The target is a sulfurtransferase from a Rhodospirillaceae bacterium.

Target sequence: MKSIAPAAALKLITAKTAMMIDVREADEYDYENIPGSLLQSLSFFDAELFPDLKDKTLIIMCKAGMRSAAVIKQLEEVGYSDIYNLEGGIVAWEEAKFETEGKKYEALDYQI

Starting nanobody, numbered sequentially along the chain: EVQLVESGGGLVQAGGSLRLSCVASGILVSRSVLAWYRQPPGNERDWVATINLIKTSYADSVKGRFTVSRDNAKNTLYLQMNSLEPEDTATYYCWDFYNEIWGQGTLVTVSS

The two are predicted to dock like this:
């Protein structure tokens, strides 16, 4: 299974040469997500219903890498090969101080 | 607290069958995304199967021989293993994707 570090992943998504797929739950995504990522929750994932993106470079991510690895295994079995696991998931992305968005930042707008 | 406890491992001859159990506490097996992994002696853990909320997915090496099922009344995940081969010899683990918890494993030895 191929992996990609957050810095290298950021370069590819900024250049629009890869798509990022978030396989976490919808409430995790709503709270905090990587800008431009597409939500495809592992809970309801089915590789046969997944859009045909075999001509794209895909970066699959979750919190820390285990959910994304499970999705990658399923996609590899239906013919995906240009597919990467985001090393350390969104946790590593945040540790690298890369941008995220979501409801996390709405709570910071509270005035007392 | 979340716990997963595997059982049902043992010594079996090639061509035989075995059913593994993963008894869960602190979660509902019926509403969880769970997996079976195996670790052959001296090797890394390998993915065997994932059960999400809509389907079960299997590694190619076990398709048609292994079946995952749930018993919601007993809060238990099963792995039915048929047509066992010596290459199936491993410690088998269940995994909870939501809580990121492993069970302690159960050893399966398949003799020729």

Every structure and binding outcome described here is a computed prediction, not a measurement.

Trial 1 makes I54T/F97M in the starting nanobody, our first reference. Ile54 in CDR2 rests against the target's Phe44, and Phe97 in CDR3 against its Leu42, Met66, Arg67 and Ala70. The modelled interaction gets weaker. Thr54 still meets Phe44, but Met97 gives up Met66 and Ala70 while reaching Glu25. A new salt bridge from the binder's Glu100 to the target's Arg67 does not compensate. A flexible chain may cover this patch less well than a ring, though either replacement could be responsible.

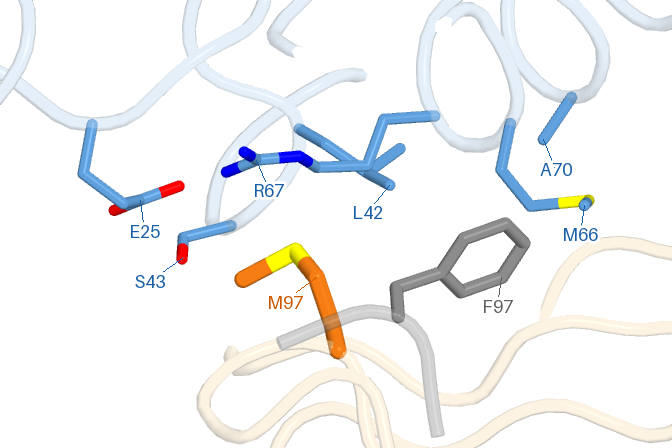
F97M beside target Leu42, Met66, Arg67 and Ala70, with the old side chain gray, the new one orange and target residues blue. Only one of the repeated predictions is pictured each time, with dashes for its possible hydrogen bonds; the text counts only contacts that most of the models share.

Trial 2 is N52V/K55M/S57T/F97Y. In CDR2, Asn52 hydrogen-bonds to the target backbone at Leu42 and Phe45, Lys55 forms a salt bridge with the target's Asp46, and Ser57 hydrogen-bonds to its Gln74. Phe97 covers the patch just described. Predicted affinity is far lower, and the model cannot place the binder reliably. Valine cannot make the amide's hydrogen bonds and methionine has no charge, so these losses are plausible causes.

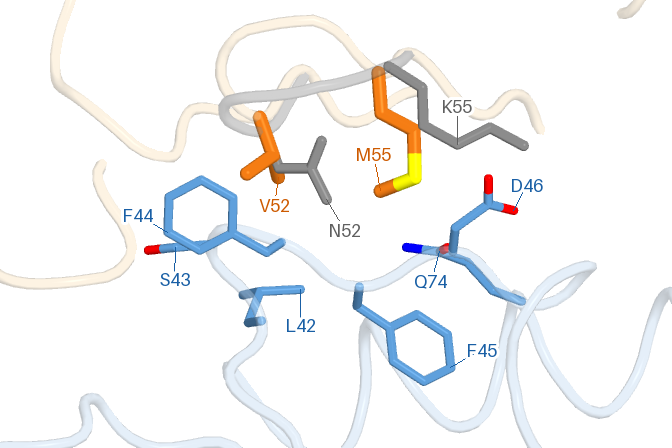
K55M and N52V overlaid on the reference pose, near target Leu42, Phe45 and Asp46.

Trial 3 tries S57F/F97Y, changing the serine bonded to the target's Gln74 and the ring beside its Met66 and Arg67. The pair is predicted to improve binding and becomes the reference. Phe57 trades the hydrogen bond for contact with the target's Phe45 and Gln74, while Tyr97 keeps the old ring's partners. The binder's Tyr98 loses a hydrogen bond to the target's Ser43 but reaches its Glu28. Extra buried surface at 57 may help, as may a polar hydroxyl at 97 near the target's arginine.

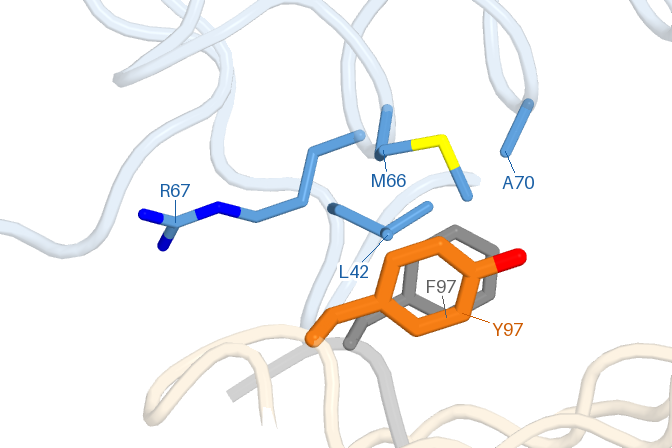
F97Y among target Leu42, Met66, Arg67 and Ala70.

Trial 4, N52G/Y97W, replaces the amide that holds the target backbone and the tyrosine lying on the target's Leu42, Met66, Arg67 and Ala70. By the model, this variant is much less likely to bind, and no dependable complex emerges. Glycine removes the side-chain hydrogen bonds and loosens the loop, while tryptophan may be too wide for the site. Their effects cannot be separated.

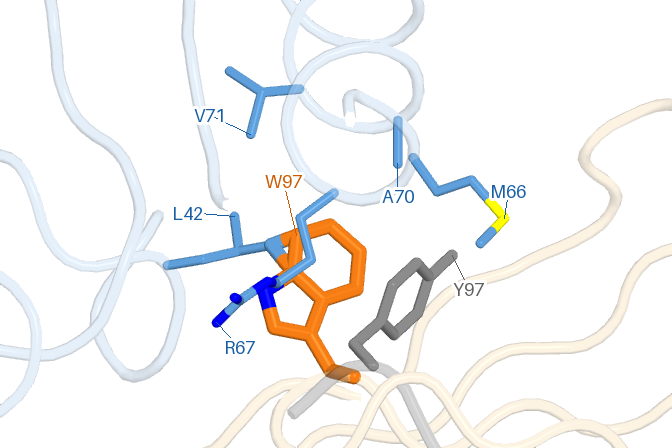
Y97W with target Leu42, Met66, Arg67, Ala70 and Val71.

In trial 5, I54P/K55R alters the neighbors that touch the target's Phe44 and Asp46, respectively. It comes out far behind in the prediction, with its placement uncertain. Arginine keeps the positive charge, so suspicion falls more on proline, which restricts the backbone and could distort the CDR2 turn.

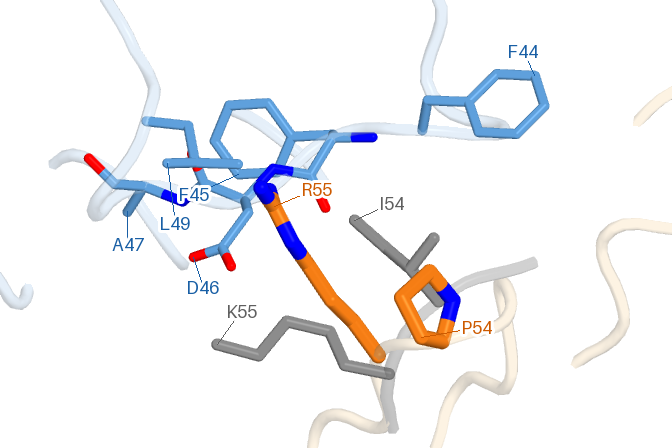
K55R and I54P overlaid on the reference pose, near target Phe44, Phe45 and Asp46.

Trial 6 combines V33Q/L53Q/I54F/F57S. Val33 in CDR1 touches the target's Leu42 and Ser43, while Leu53 lies against its Ser43 and Phe44 and shares a backbone hydrogen bond with Ser43. Ile54 meets the target's Phe44, and Phe57 its Phe45 and Gln74. The modelled interaction gets much weaker, leaving no trustworthy arrangement to inspect. Polar glutamines and a smaller residue at 57 probably erode the nonpolar surface facing this target loop.

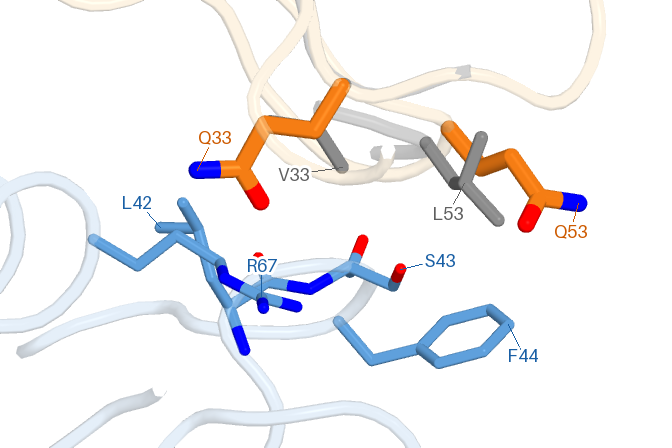
V33Q and L53Q overlaid on the reference pose, beside target Leu42, Ser43 and Phe44.

Trial 7 is L53R/Y98S. Leu53 adjoins the target's Ser43 and Phe44, and Tyr98 in CDR3 lies against its Glu25 and Glu28. Predicted affinity is lower. Arg53 preserves the leucine's contacts, including the backbone hydrogen bond, whereas Ser98 leaves the glutamates and only grazes the target's Arg67. The visible loss is at 98, suggesting that this position needs reach.

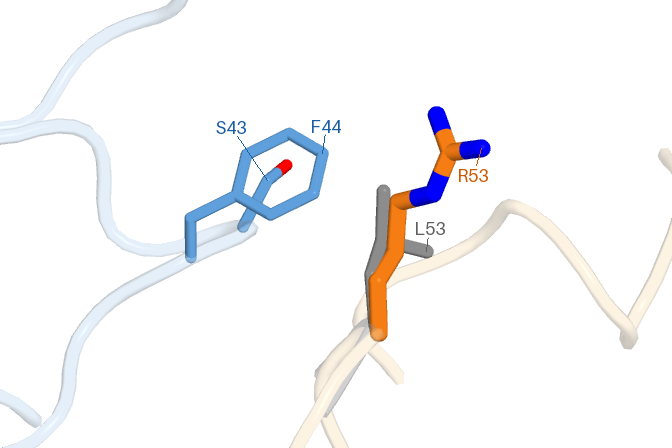
L53R next to target Ser43 and Phe44.

Trial 8 introduces Y97F/E100T. Tyr97 occupies the target patch around Met66 and Arg67, and Glu100 in CDR3 forms a salt bridge with the target's Lys63. The changes are predicted to impair binding. Phe97 keeps the same partners, but Thr100 makes no lasting contact. The binder's Lys55 gains a salt bridge to the target's Glu48, and its Tyr98 swaps contact with Glu28 for a hydrogen bond to Ser43. The lost charge pair, the missing hydroxyl or both may explain the decline.

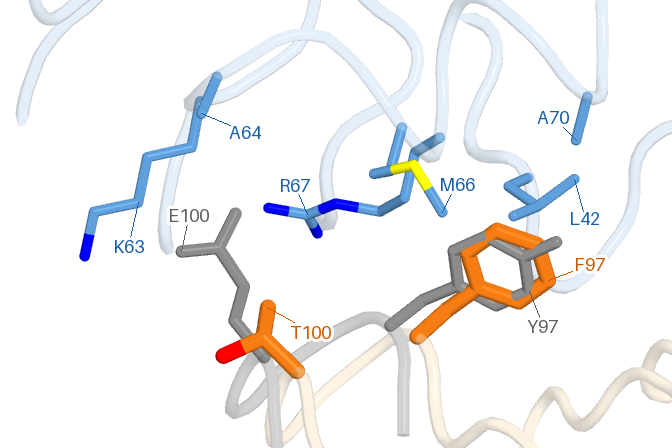
Y97F and E100T near target Lys63, Met66, Arg67 and Ala70.

Trial 9, Y97V/E100T, changes the same tyrosine and the same partner of the target's Lys63. The variant falls far behind in the prediction, and the model settles on no convincing complex. Since it differs from trial 8 only at 97, we can conclude that phenylalanine is preferred to valine here. A short, branched hydrocarbon probably cannot span the surface that a ring covers.

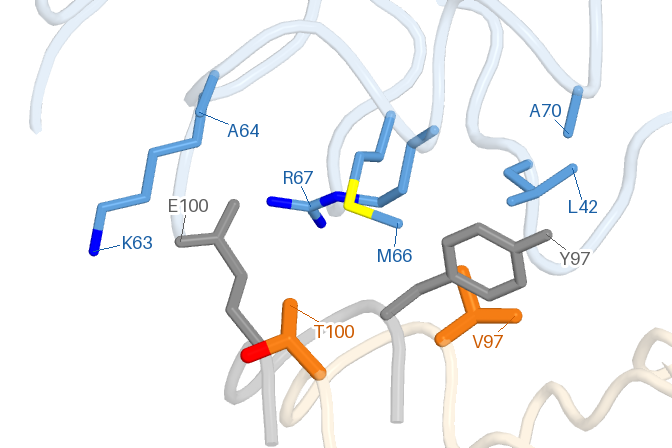
Y97V and E100T with target Leu42, Lys63, Met66 and Arg67.

Trial 10 applies I54N/F57G to the residues touching the target's Phe44 and its Phe45 and Gln74, respectively. Binding becomes much less likely by the model, which finds no reliable docking. Both replacements remove nonpolar surface from CDR2, and both may also change the loop's preferred shape.

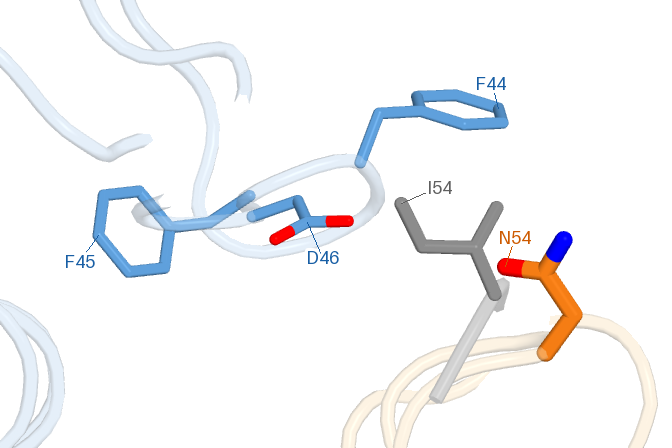
I54N overlaid on the reference pose, near target Phe44, Phe45 and Asp46.

Trial 11 makes L28I/S32T/F57S/Y97F. The binder's Leu28 and Ser32 in CDR1 have no persistent target contact, while Phe57 and Tyr97 are the rings acquired in trial 3. The modelled interaction weakens. The CDR1 positions remain uninvolved, Ser57 regains its hydrogen bond to the target's Gln74 but leaves Phe45, and Phe97 keeps the tyrosine's partners. Undoing trial 3 is the likely cause, which suggests that the serine's hydrogen bond is worth less than what replaced it.

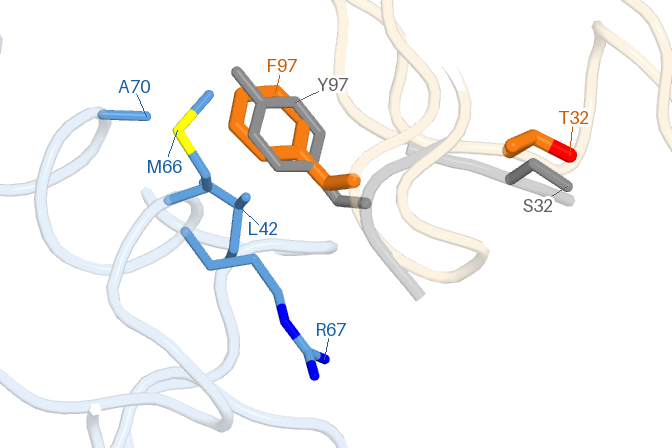
Y97F and S32T, shown with target Leu42, Met66, Arg67 and Ala70.

Trial 12 is L28D/L53F. The binder's Leu28 has no steady partner, and Leu53 sits against the target's Ser43 and Phe44. Predicted affinity drops sharply. Asp28 stays clear of the target and Phe53 retains the leucine's contacts, so the contacts do not explain the result. Strain from a rigid ring at 53 is one possibility.

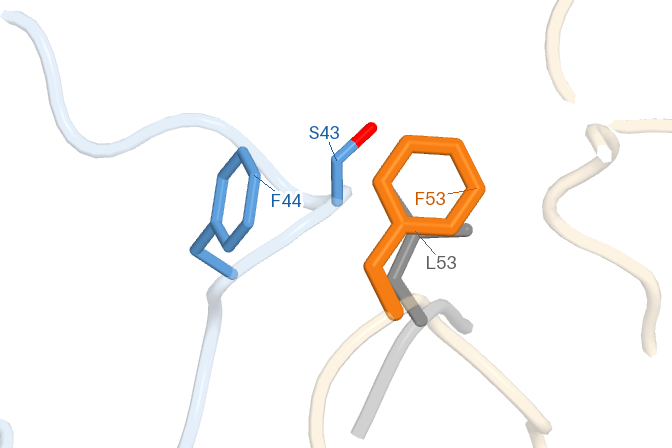
L53F beside target Ser43 and Phe44.

Trial 13 tests N52R/E100P. Asn52 bonds to the target backbone at Leu42 and Phe45, and Glu100 pairs with the target's Lys63. The combination is predicted to impair binding severely, and the binder's position becomes uncertain. Arginine can donate hydrogen bonds but is probably too long for the asparagine's place. Proline removes a charge and may also bend CDR3.

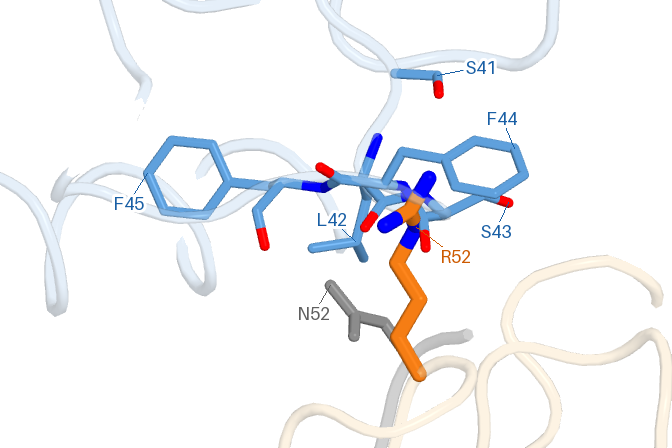
N52R overlaid on the reference pose, against the target stretch from Ser41 to Phe45.

Trial 14, N52I/E100F, puts nonpolar side chains in place of that same backbone-binding amide and lysine-binding acid. It comes out far behind in the prediction, without a credible complex. Isoleucine is close to asparagine in size, but would likely cover the target's polar backbone groups without offering them hydrogen bonds.

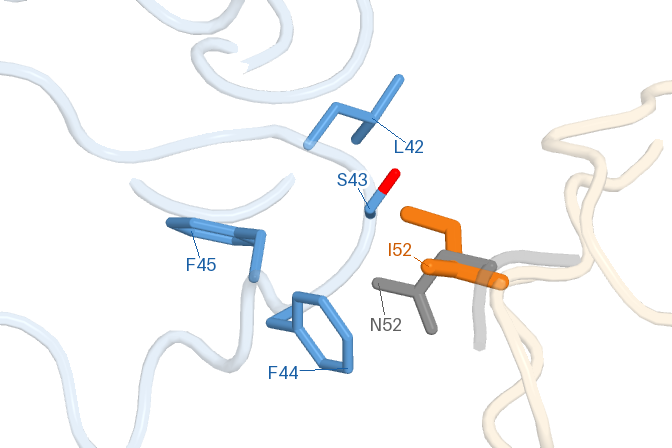
N52I overlaid on the reference pose, near target Leu42, Ser43, Phe44 and Phe45.

Trial 15 uses N52V/E100V, again at the residues holding the target's loop backbone and its Lys63. The modelled interaction is much weaker, with no well-defined placement. Every variant lacking Asn52 has now behaved this way, whereas trial 8 lost Glu100 and still docked. This points to the asparagine as an anchor, although it has never been replaced alone.

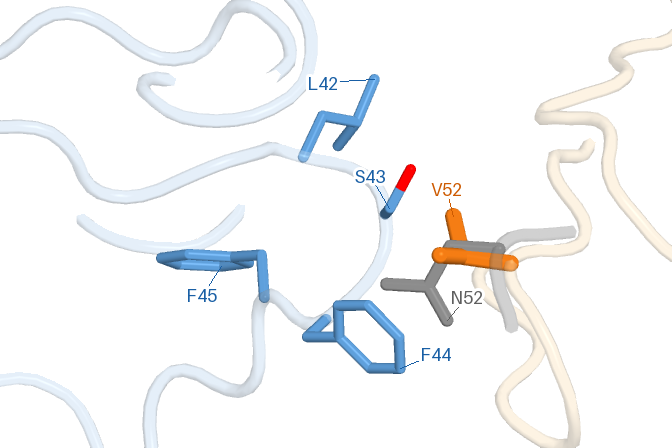
N52V overlaid on the reference pose, with target Leu42 through Phe45.

Trial 16 makes W95F/Y98R in CDR3. Trp95 touches the target's Met66, and Tyr98 lies against its Glu25 and Glu28. Predicted affinity is higher, and this variant becomes the reference. Phe95 maintains the methionine contact, while Arg98 forms salt bridges with the target's Asp27 and Glu28. A long, positive side chain suits this acidic patch, apparently enough to offset the nearby positive charge of the target's Arg67. The smaller ring at 95 may contribute too.

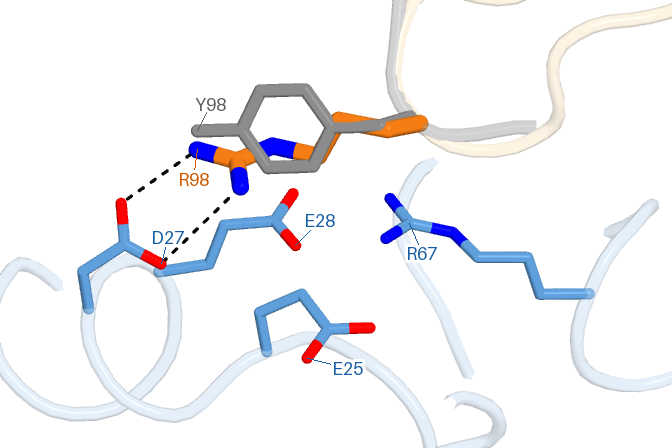
Y98R among target Glu25, Asp27, Glu28 and Arg67.

Trial 17 combines L28D/V33P/F57W/N99S. The binder's Leu28 and its CDR3 residue Asn99 make no regular target contact. Val33 touches the target's Leu42 and Ser43, and Phe57 its Phe45 and Gln74. The variant is more likely to bind, by the model, and all four replacements enter the reference.

Pro33 keeps the valine's partners, and Asp28 and Ser99 stay uninvolved. Trp57 leaves Phe45 but lies against the target's Leu42, Ala70 and Gln74, and hydrogen-bonds to the Ala70 backbone. The binder's Lys55 also reaches Gln74. The indole, offering both a broad face and a hydrogen-bond donor, is the likeliest contributor. The presence of L28D here also casts more suspicion on L53F in trial 12.

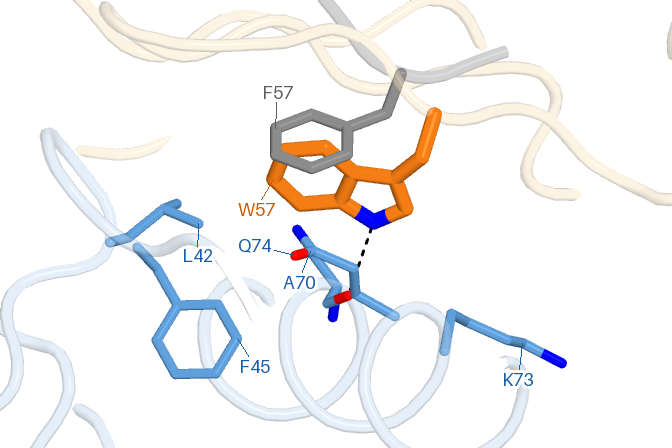
F57W with target Leu42, Phe45, Ala70, Lys73 and Gln74.

Trial 18 is Y97D/E100I. Tyr97 covers the target's Leu42, Met66, Arg67 and Ala70, while Glu100 now only brushes its Lys63 and Ala64. The pair comes out behind in the prediction. Asp97 gains a salt bridge to Arg67 and a hydrogen bond to the Met66 backbone, and Ile100 rests against the target's Lys63. However, the ring's contacts with Leu42 and Ala70 disappear, and the binder's Arg98 loses its hold on the target's Glu25 and Glu28. The new polar bonds seem insufficient to repay those losses.

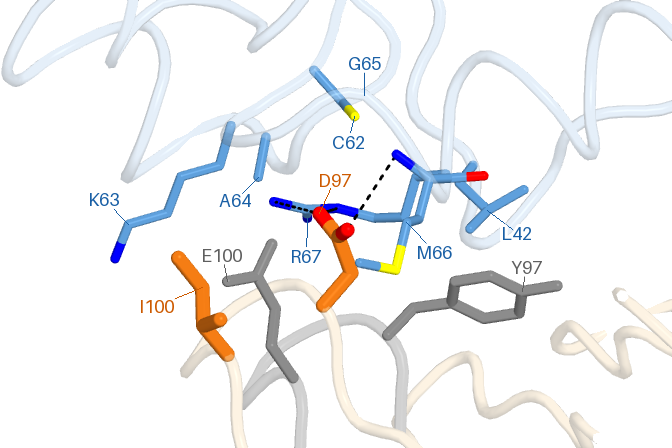
Y97D and E100I near target Leu42, Lys63, Met66 and Arg67.

Trial 19, P33V/W57S/F95W/Y97F, restores four starting residues. Pro33 meets the target's Leu42 and Ser43, Trp57 spans its Leu42, Ala70 and Gln74, and Phe95 and Tyr97 both touch its Met66. The modelled interaction gets much weaker. Val33 and Trp95 keep their predecessors' partners, but Ser57 hardly reaches Gln74 and Phe97 loses Met66. In the binder's framework, Tyr37 also leaves Met66, and Lys63 loses its salt bridge to the target's Glu77. Removing the indole probably matters, but the losses spread across the interface and cannot be assigned to one replacement.

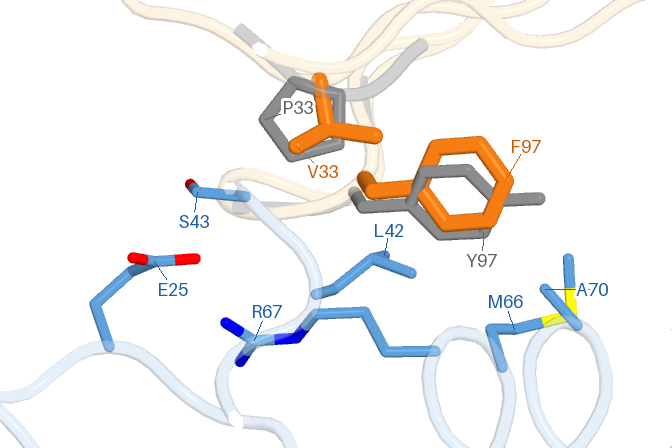
Y97F and P33V with target Leu42, Ser43, Met66, Arg67 and Ala70.

The best design overall is therefore that of trial 17, carrying L28D/V33P/S57W/W95F/F97Y/Y98R/N99S relative to the start. Its predicted binding is far stronger than the starting nanobody's, and its interface is modelled with confidence.

Final sequence: EVQLVESGGGLVQAGGSLRLSCVASGIDVSRSPLAWYRQPPGNERDWVATINLIKTWYADSVKGRFTVSRDNAKNTLYLQMNSLEPEDTATYYCFDYRSEIWGQGTLVTVSS

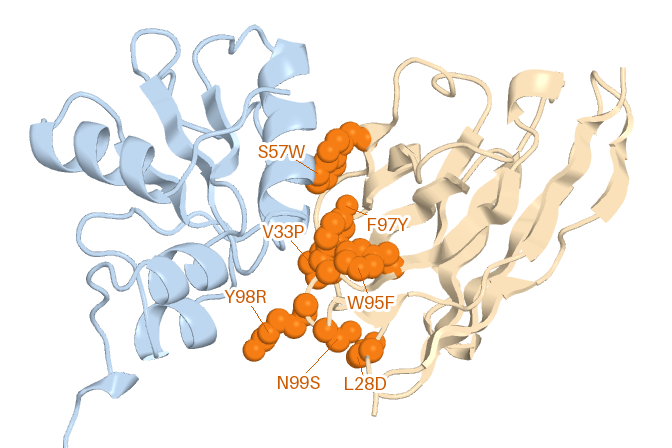
The whole final complex, with the target pale blue, the binder pale orange and side chains that differ from the start as orange spheres.

The predictions favor a binder that grips the target's loop from Leu42 to Asp46 with CDR2. Asn52 supplies a compact amide for the target backbone, Leu53 and Ile54 offer aliphatic surface to Phe44, and Lys55 places a positive charge by Asp46. A compact nonpolar residue at binder position 33 covers the target's Leu42 and Ser43.

Along the target's helical surface, the predictions favor aromatic side chains: Trp57 against Ala70 and Gln74, Tyr97 across Met66, Arg67 and Ala70, and Phe95 on Met66. The framework adds Tyr37 and Trp102 at the target's Met66, Trp47 at its Lys73, and a lysine at its Glu77. The target's acidic patch of Glu25, Asp27 and Glu28 is best met by a long, positive residue such as Arg98.

The predictions argue against replacing Asn52, putting proline or phenylalanine into the CDR2 turn at 53 and 54, shrinking 57 or 98, and giving up the ring at 97, even for a salt bridge. Because the replacements were made in groups, these preferences are firmest where several trials agree, as they do at binder positions 52, 57 and 97.